The target was an archaeal 5'-deoxynucleotidase, an enzyme that removes the phosphate from deoxynucleotides. Its site combined lysine-rich helices with a loop bearing both nonpolar and polar side chains. All structures and outcomes here were computed, so every affinity is a prediction with no experiment behind it.

Target sequence: MKGMVKFLQQANKLKILKRAGWVKLNIENPESVADHTYRTAMMAIVLCPPELDKGKVLKMAIIHDLAETVVGDIITNHNDTPKFKKAKHEKEKRAMRDIVKDLDKETAHELISVWDEFEEQKTGEARFAKELDKLEMVFQAFEYEKKPDESFDSFWESTKAMVKHPKLVELLNELREQR

The starting design was a 72-residue minibinder: SERRALILDPMFDTGEAFRDAKAAAREDGDEEELRALEEQLDQVIEEASAFGRANGIDDDKIDAFVEYSRSD

In silico complex, binder last:
Amino acid sequence: MKGMVKFLQQANKLKILKRAGWVKLNIENPESVADHTYRTAMMAIVLCPPELDKGKVLKMAIIHDLAETVVGDIITNHNDTPKFKKAKHEKEKRAMRDIVKDLDKETAHELISVWDEFEEQKTGEARFAKELDKLEMVFQAFEYEKKPDESFDSFWESTKAMVKHPKLVELLNELREQR
Amino acid sequence: SERRALILDPMFDTGEAFRDAKAAAREDGDEEELRALEEQLDQVIEEASAFGRANGIDDDKIDAFVEYSRSD
């Protein structure tokens, strides 16, 4: 049980860690990573289509940012070179192994397996979870923006480019109408 | 101490990952990737610094990170 206490204390750090993406926009008290994770998980519950494994999508939503308690919420750019992406990914993978190392082997293996599947972006569940992640971000951007502000446009455009599932596209379009 | 592990260490780890990528590109003789990495440096510094500022890291520590990241 000492290893479980350590793990849960590590997970708590997501509640302290502020989302870096909002700092350029002068958001005075930006959400934590845990705040983001909570709504992404809620979206997994209410939006997951029947052909996908809802339990897996939910697990991905909850754990996908856990490595940020070690590597930080430092924004990844699509322009990052292959070698830089590889170096960052290796640090994230090491972080995940360290976070779970004191858990029982079955639980640790499950968390790593779900995290790896999310990172690989090859399954329907992983792709859907990533789309929820982007969609949650744009909902938060909408709420911070309050009225149309071009400094928020990049969040809307990146989410539009990423979100493919017809149900999520419909939801994004509905939110956009309210902008 | 706890802020160091949670905030500063990830900033410096990002700088280290960037320097590791440069070293790997040099070893491979990949001049195209080396040029791309040099062009990317300012953005890497900006993203990691934004993380630090969002989490309360003061300017003198941001400056130390920038100096580390720009050094060979």
């Amino acid at each position: 049980m000492k290893g479980m206490v350590k793990f849960l204390q590590q997970a708590n750090k997501l509640k302290i860690l502020k989302r870096a993406g909002w700092v350029k926009l002068n958001i005075e008290n930006p959400e934590s990573v845990a705040d983001h994770t909570y709504r992404t998980a809620m979206m997994a519950i209410v939006l997951c289509p029947p052909e996908l494994d809802k339990g897996k999508v939910l697990k991905m939503a909850i754990i996908h940012d856990l490595a940020e308690t070690v590597v930080g919420d430092i924004i990844t750019n699509h322009n990052d070179t292959p070698k830089f992406k590889k170096a960052k990914h290796e640090k994230e993978k090491r972080a995940m192994r360290d976070i779970v190392k004191d858990l029982d082997k079955e639980t640790a293996h499950e968390l790593i397996s779900v995290w790896d599947e999310f990172e690989e972006q090859k399954t329907g569940e992983a792709r859907f979870a990533k789309e929820l992640d982007k969609l949650e971000m744009v909902f938060q951007a909408f709420e911070y923006e309050k009225k149309p502000d071009e400094s928020f446009d990049s969040f809307w455009e990146s989410t539009k480019a990423m979100v493919k599932h017809p149900k999520l596209v419909e939801l994004l379009n509905e939110l956009r109408e309210q902008r | 101490s706890e802020r160091r592990a949670l905030i500063l260490d990830p900033m410096f780890d990002t700088g280290e990952a960037f320097r590791d990528a440069k070293a790997a590109a040099r070893e491979d003789g990949d001049e195209e990737e080396l040029r791309a990495l040099e062009e990317q440096l300012d953005q890497v510094i900006e993203e990691a610094s934004a993380f630090g500022r969002a989490n309360g890291i003061d300017d003198d520590k941001i400056d130390a990170f920038v100096e580390y990241s720009r050094s060979d």

The binder's first helix ran past the target's Val70 to Ile74 and along the helix carrying Lys83, Phe84, Ala87 and Lys91. Its second helix reached from the target's Asp80 and Thr81 across to Val23. Each variant was made from the best design so far, the working design, and compared with it.

The first variant, A17R + A25S, sharply lowered predicted affinity. In the binder's first helix, Ala17 had rested against the target's Phe84, Ala87 and Lys91, and Ala25 against Lys83. The variant could not be placed reliably on the target. A long, positive arginine beside Lys91 was a plausible cause, though the serine may have contributed.

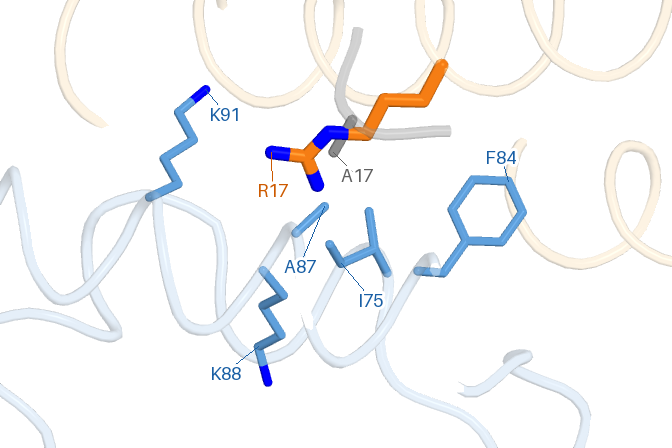
Binder mutation A17R near target Phe84, Ala87 and Lys91, with the old side chain gray, the new one orange and target residues blue. Throughout, dashed lines are the polar contacts of just the one model drawn; the description keeps to bonds found in a majority of the models.

With A17S + A24V, predicted affinity also fell steeply, and the binding geometry was again uncertain. Serine brought a hydroxyl to a largely nonpolar contact, while valine, which suits helices less well than alanine, replaced a residue touching target Lys83. Either could have hurt.

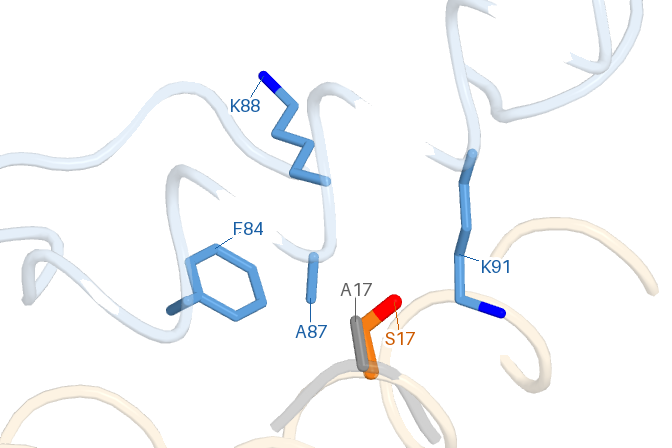
Binder mutation A17S beside target Phe84, Ala87, Lys88 and Lys91.

A17V + Q40M raised predicted affinity and became the working design. Val17 kept the alanine's contacts and added target Lys88. In the second helix, Met40 gave up glutamine's hydrogen bond to target Asp80 but stayed against it and reached Phe84. Binder Asp13 also gained a salt bridge to Lys91. Both mutations put nonpolar surface around Phe84, which probably helped, though their effects could not be separated.

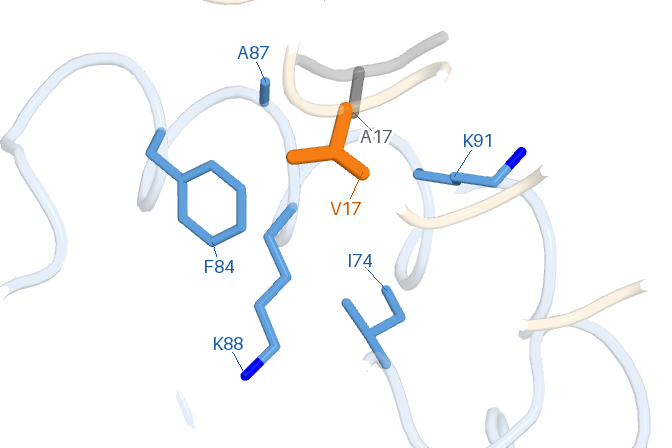
Binder mutation A17V with target Ile74, Phe84, Ala87, Lys88 and Lys91.

R3E + L37S brought a large fall in predicted affinity. Replacing binder Arg3 removed a positive charge near target Lys18, but the glutamate found no lasting partner. Leu37, in the second helix, had covered target Thr81 and Phe84, whereas serine only grazed Thr81. The salt bridges from binder Asp13 and Glu16 to Lys91 disappeared too. Lost packing and charge pairing likely outweighed any relief from repulsion.

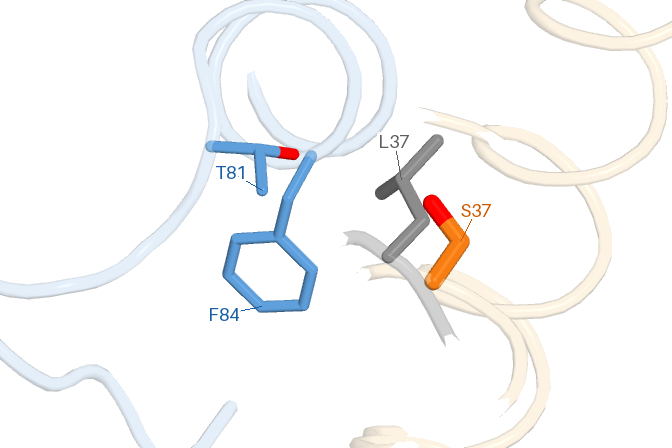
Binder mutation L37S beside target Thr81 and Phe84.

Predicted affinity rose with A24M + A54R, and both mutations were carried forward. Binder Ala24 had touched only target Lys83, while methionine extended to Lys86 and Ala87. Lysines have long hydrocarbon stems, a suitable surface for a flexible nonpolar side chain. Arg54, late in the second helix, only brushed target Lys24 and Asn26, so Met24 seemed the likelier contributor.

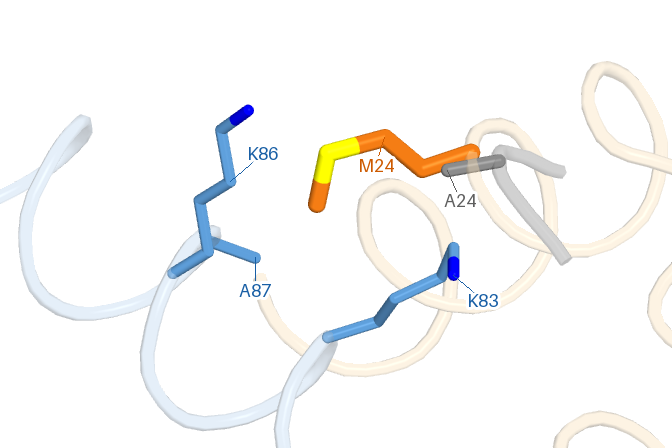
Binder mutation A24M with target Lys83, Lys86 and Ala87.

For E16D + L37H + E47Q + R54G, predicted affinity dropped markedly. The shorter Asp16 lost the salt bridge to target Lys91, and His37 scarcely met Thr81, which leucine had lain against. Gln47 traded a salt bridge with target Lys24 for contact with Ile75. Gly54 made only faint contacts and may have loosened the helix. No single loss could be blamed.

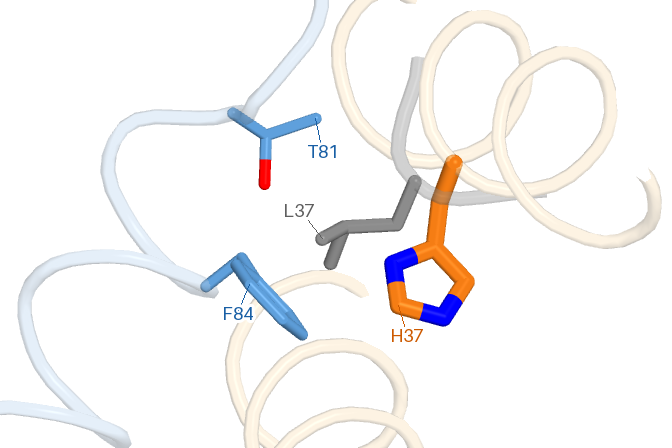
Binder mutation L37H near target Thr81 and Phe84.

E33H + L37M cut predicted affinity heavily and left no dependable model of the complex. Binder Glu33, early in the second helix, had hydrogen-bonded to target Thr81 and the Lys83 backbone while pairing with the Lys83 charge. Histidine was unlikely to reproduce that network, and methionine simultaneously altered the neighbouring contact with Thr81.

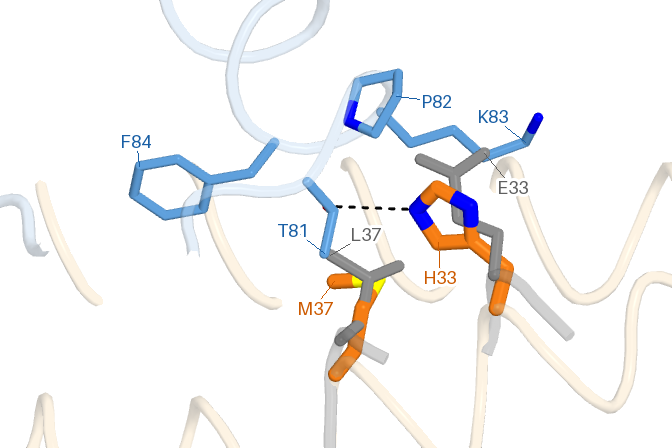
Binder mutations E33H + L37M along target Thr81, Pro82, Lys83 and Phe84.

A steep fall in predicted affinity followed A21R + E47K, whose position on the target was unresolved. Binder Ala21 had sat against target Lys83 and Phe84, probably with little room for arginine. Lys47 replaced the acidic partner of target Lys24 with a like charge. Crowding and repulsion were both reasonable explanations.

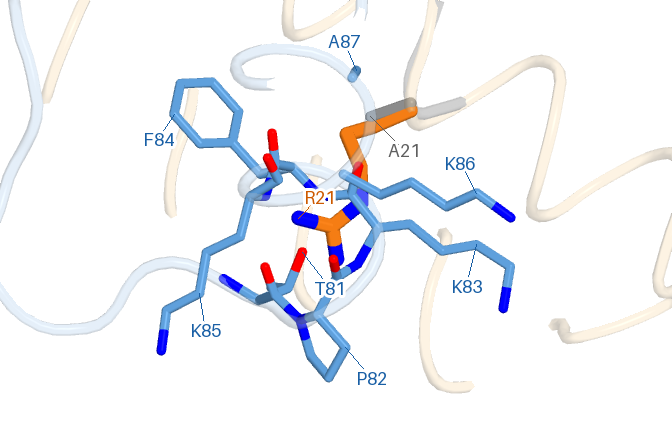
Binder mutation A21R, laid onto the earlier design's pose, beside target Thr81 through Ala87.

Q43N + E47D left predicted affinity essentially unchanged, and the working design stood. Shortening these second-helix side chains removed the hydrogen bond from Gln43 to target Asn77 and the salt bridge from Glu47 to Lys24. Those interactions evidently mattered little, perhaps because water competes well for such polar contacts.

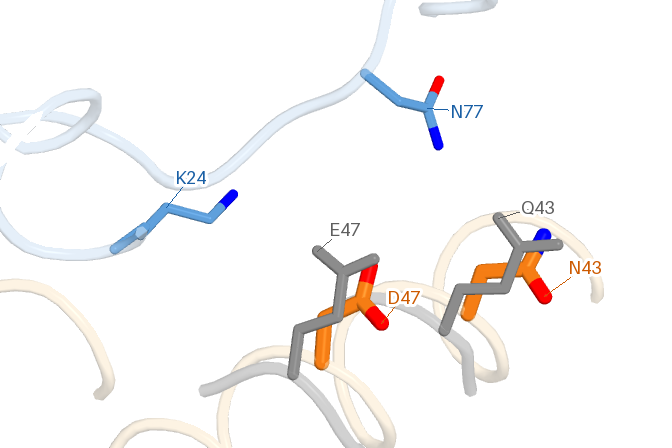
Binder mutations Q43N + E47D near target Lys24 and Asn77.

With E16Y + D28W, predicted affinity fell a long way, and no convincing arrangement emerged. Binder Glu16 and Asp28 had formed salt bridges with target Lys91 and Lys83. Aromatic rings can lie against lysines, but here they apparently could not substitute for the negative charges.

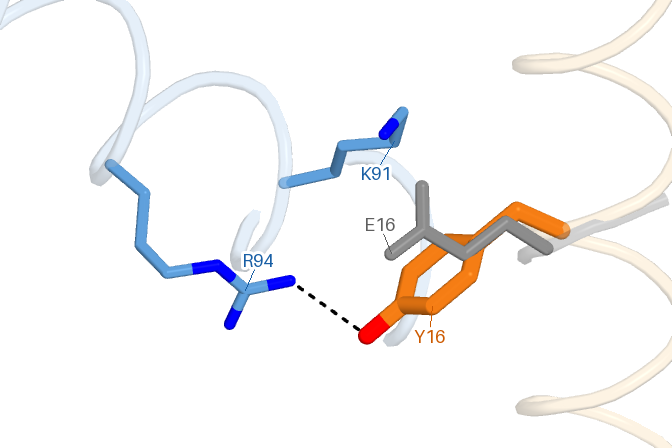
Binder mutation E16Y near target Lys91 and Arg94.

L6Y + M24I lowered predicted affinity. Near the binder's N-terminus, Leu6 had only grazed target Ile16; tyrosine hydrogen-bonded to that residue's backbone and met Leu17 and Lys18. However, Ile24 retained only Lys83, losing Lys86 and Ala87, and binder Glu33 lost its salt bridge to Lys83. The losses seemed to outweigh the gains, consistent with methionine's reach being useful.

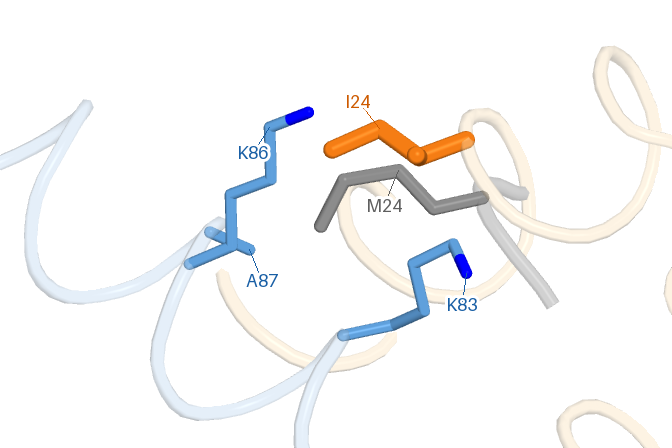
Binder mutation M24I with target Lys83, Lys86 and Ala87.

Predicted affinity dropped sharply for E16K + D20E + L37F + E47Q, which had no trustworthy docked structure. Lys16 reversed the charge facing target Lys91, Phe37 put a bulky ring where leucine had met Thr81, and Gln47 removed the charge opposite Lys24. Binder Asp20 had only lightly contacted target Ala87 and Arg94. The charge reversal and the ring were the likeliest problems.

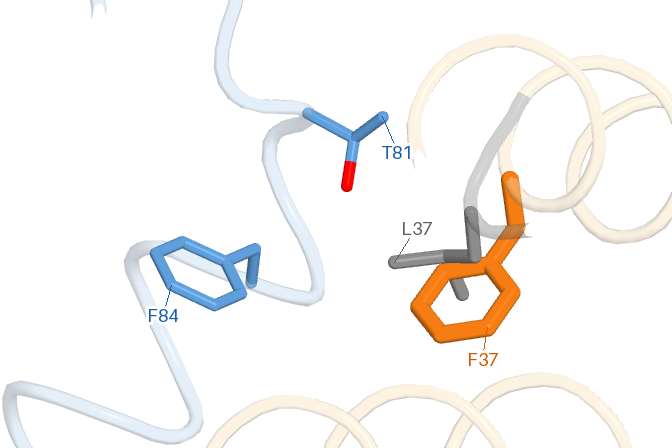
Binder mutation L37F beside target Thr81 and Phe84.

I7L + P10S + D13N + T14L raised predicted affinity, giving a new working design. All lay in the first helix. Leu14 gave up threonine's hydrogen bond to the target Ile75 backbone but spanned Ile74 and Phe84. Asn13 exchanged the Lys91 salt bridge for hydrogen bonds to Lys91 and the Val70 backbone. Leu7 and Ser10 touched the target's loop only lightly, though removing proline may have regularized the helix. The gain belonged to the set as a whole.

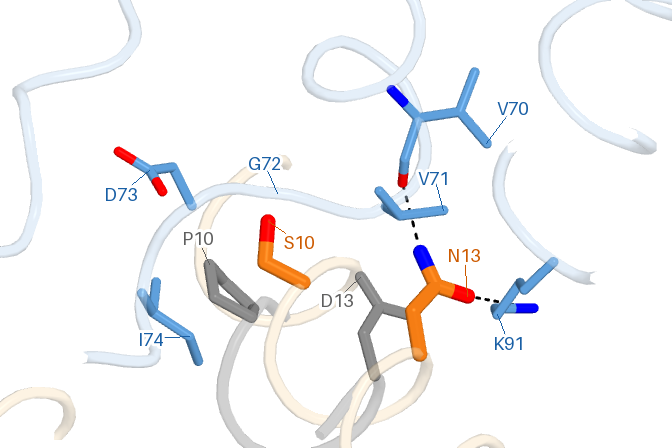
Binder mutations D13N + P10S near target Val70 through Ile74 and Lys91.

S10T + N13D + V17D + D28R sent predicted affinity far down, with no reliable placement. Asp17 put a charge where valine had nestled against target Phe84 and Ala87, and Arg28 confronted Lys83 with a like charge. These were stronger suspects than Thr10, at a light contact, or Asp13, which earlier designs had tolerated.

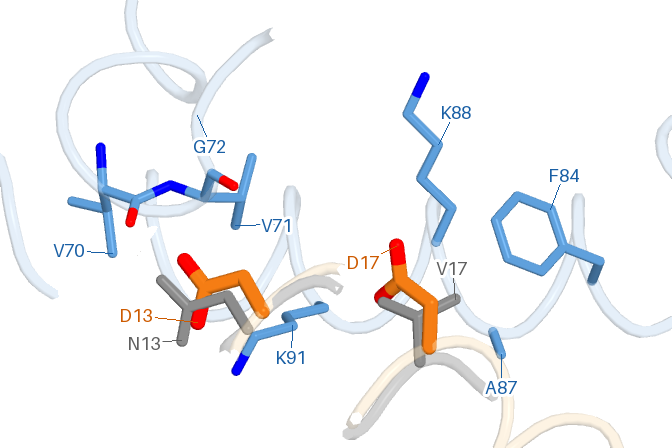
Binder mutations V17D + N13D, laid onto the earlier design's pose, near target Val70, Phe84, Ala87 and Lys91.

N13L + V17M + M24H + F51Y produced a large decline in predicted affinity. Leu13 lay against target Val70 and Val71 but could not make asparagine's hydrogen bonds, and His24 lost Lys86 and Ala87. Met17 kept valine's partners, while Tyr51, in the second helix, added target Ala20 to its Val23 contact. The losses at positions 13 and 24 offered the simplest explanation.

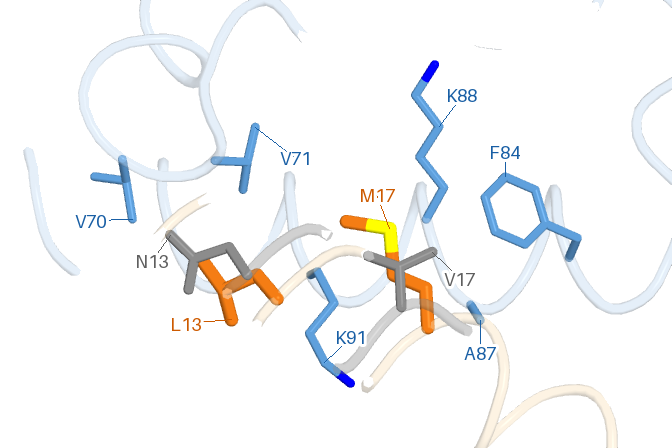
Binder mutations N13L + V17M with target Val70, Val71, Phe84, Ala87, Lys88 and Lys91.

The best design overall carried I7L + P10S + D13N + T14L + A17V + A24M + Q40M + A54R. Its predicted affinity was far above that of the start, and its interface was modelled with confidence.

Final sequence: SERRALLLDSMFNLGEVFRDAKAMAREDGDEEELRALEEMLDQVIEEASAFGRRNGIDDDKIDAFVEYSRSD

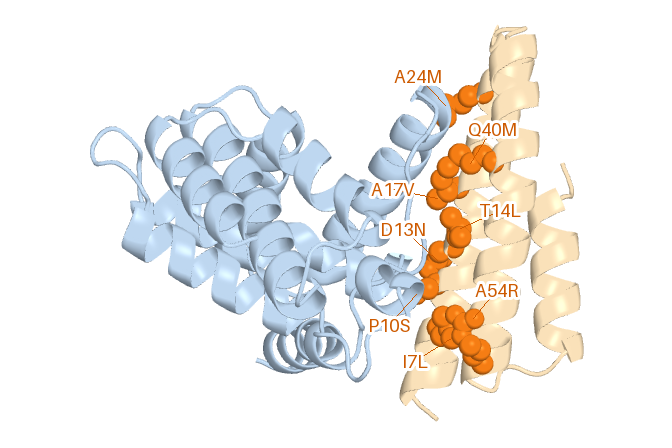
The final complex, with the target pale blue, the binder pale orange and side chains that differ from the start as orange spheres.

The predictions favored a nonpolar cluster around target Phe84, built from binder Leu14, Val17, Phe18, a small Ala21, Leu37 and Met40, with Met24 stretching along Lys83, Lys86 and Ala87. Around it they favored acidic side chains: binder Asp28, Asp30 and Glu33 facing Lys83, Glu16 facing Lys91, and Asp20 facing Arg94. Asn13 supplied hydrogen bonds to the target's Val70 backbone and Lys91, while the polar contacts at binder positions 43 and 47 appeared dispensable. Although mutations were always tested in combination, the predictions argued against polar or charged residues at binder position 17, bulk at 21, replacing Leu37 or Glu33, and positive charges opposite the target's lysines.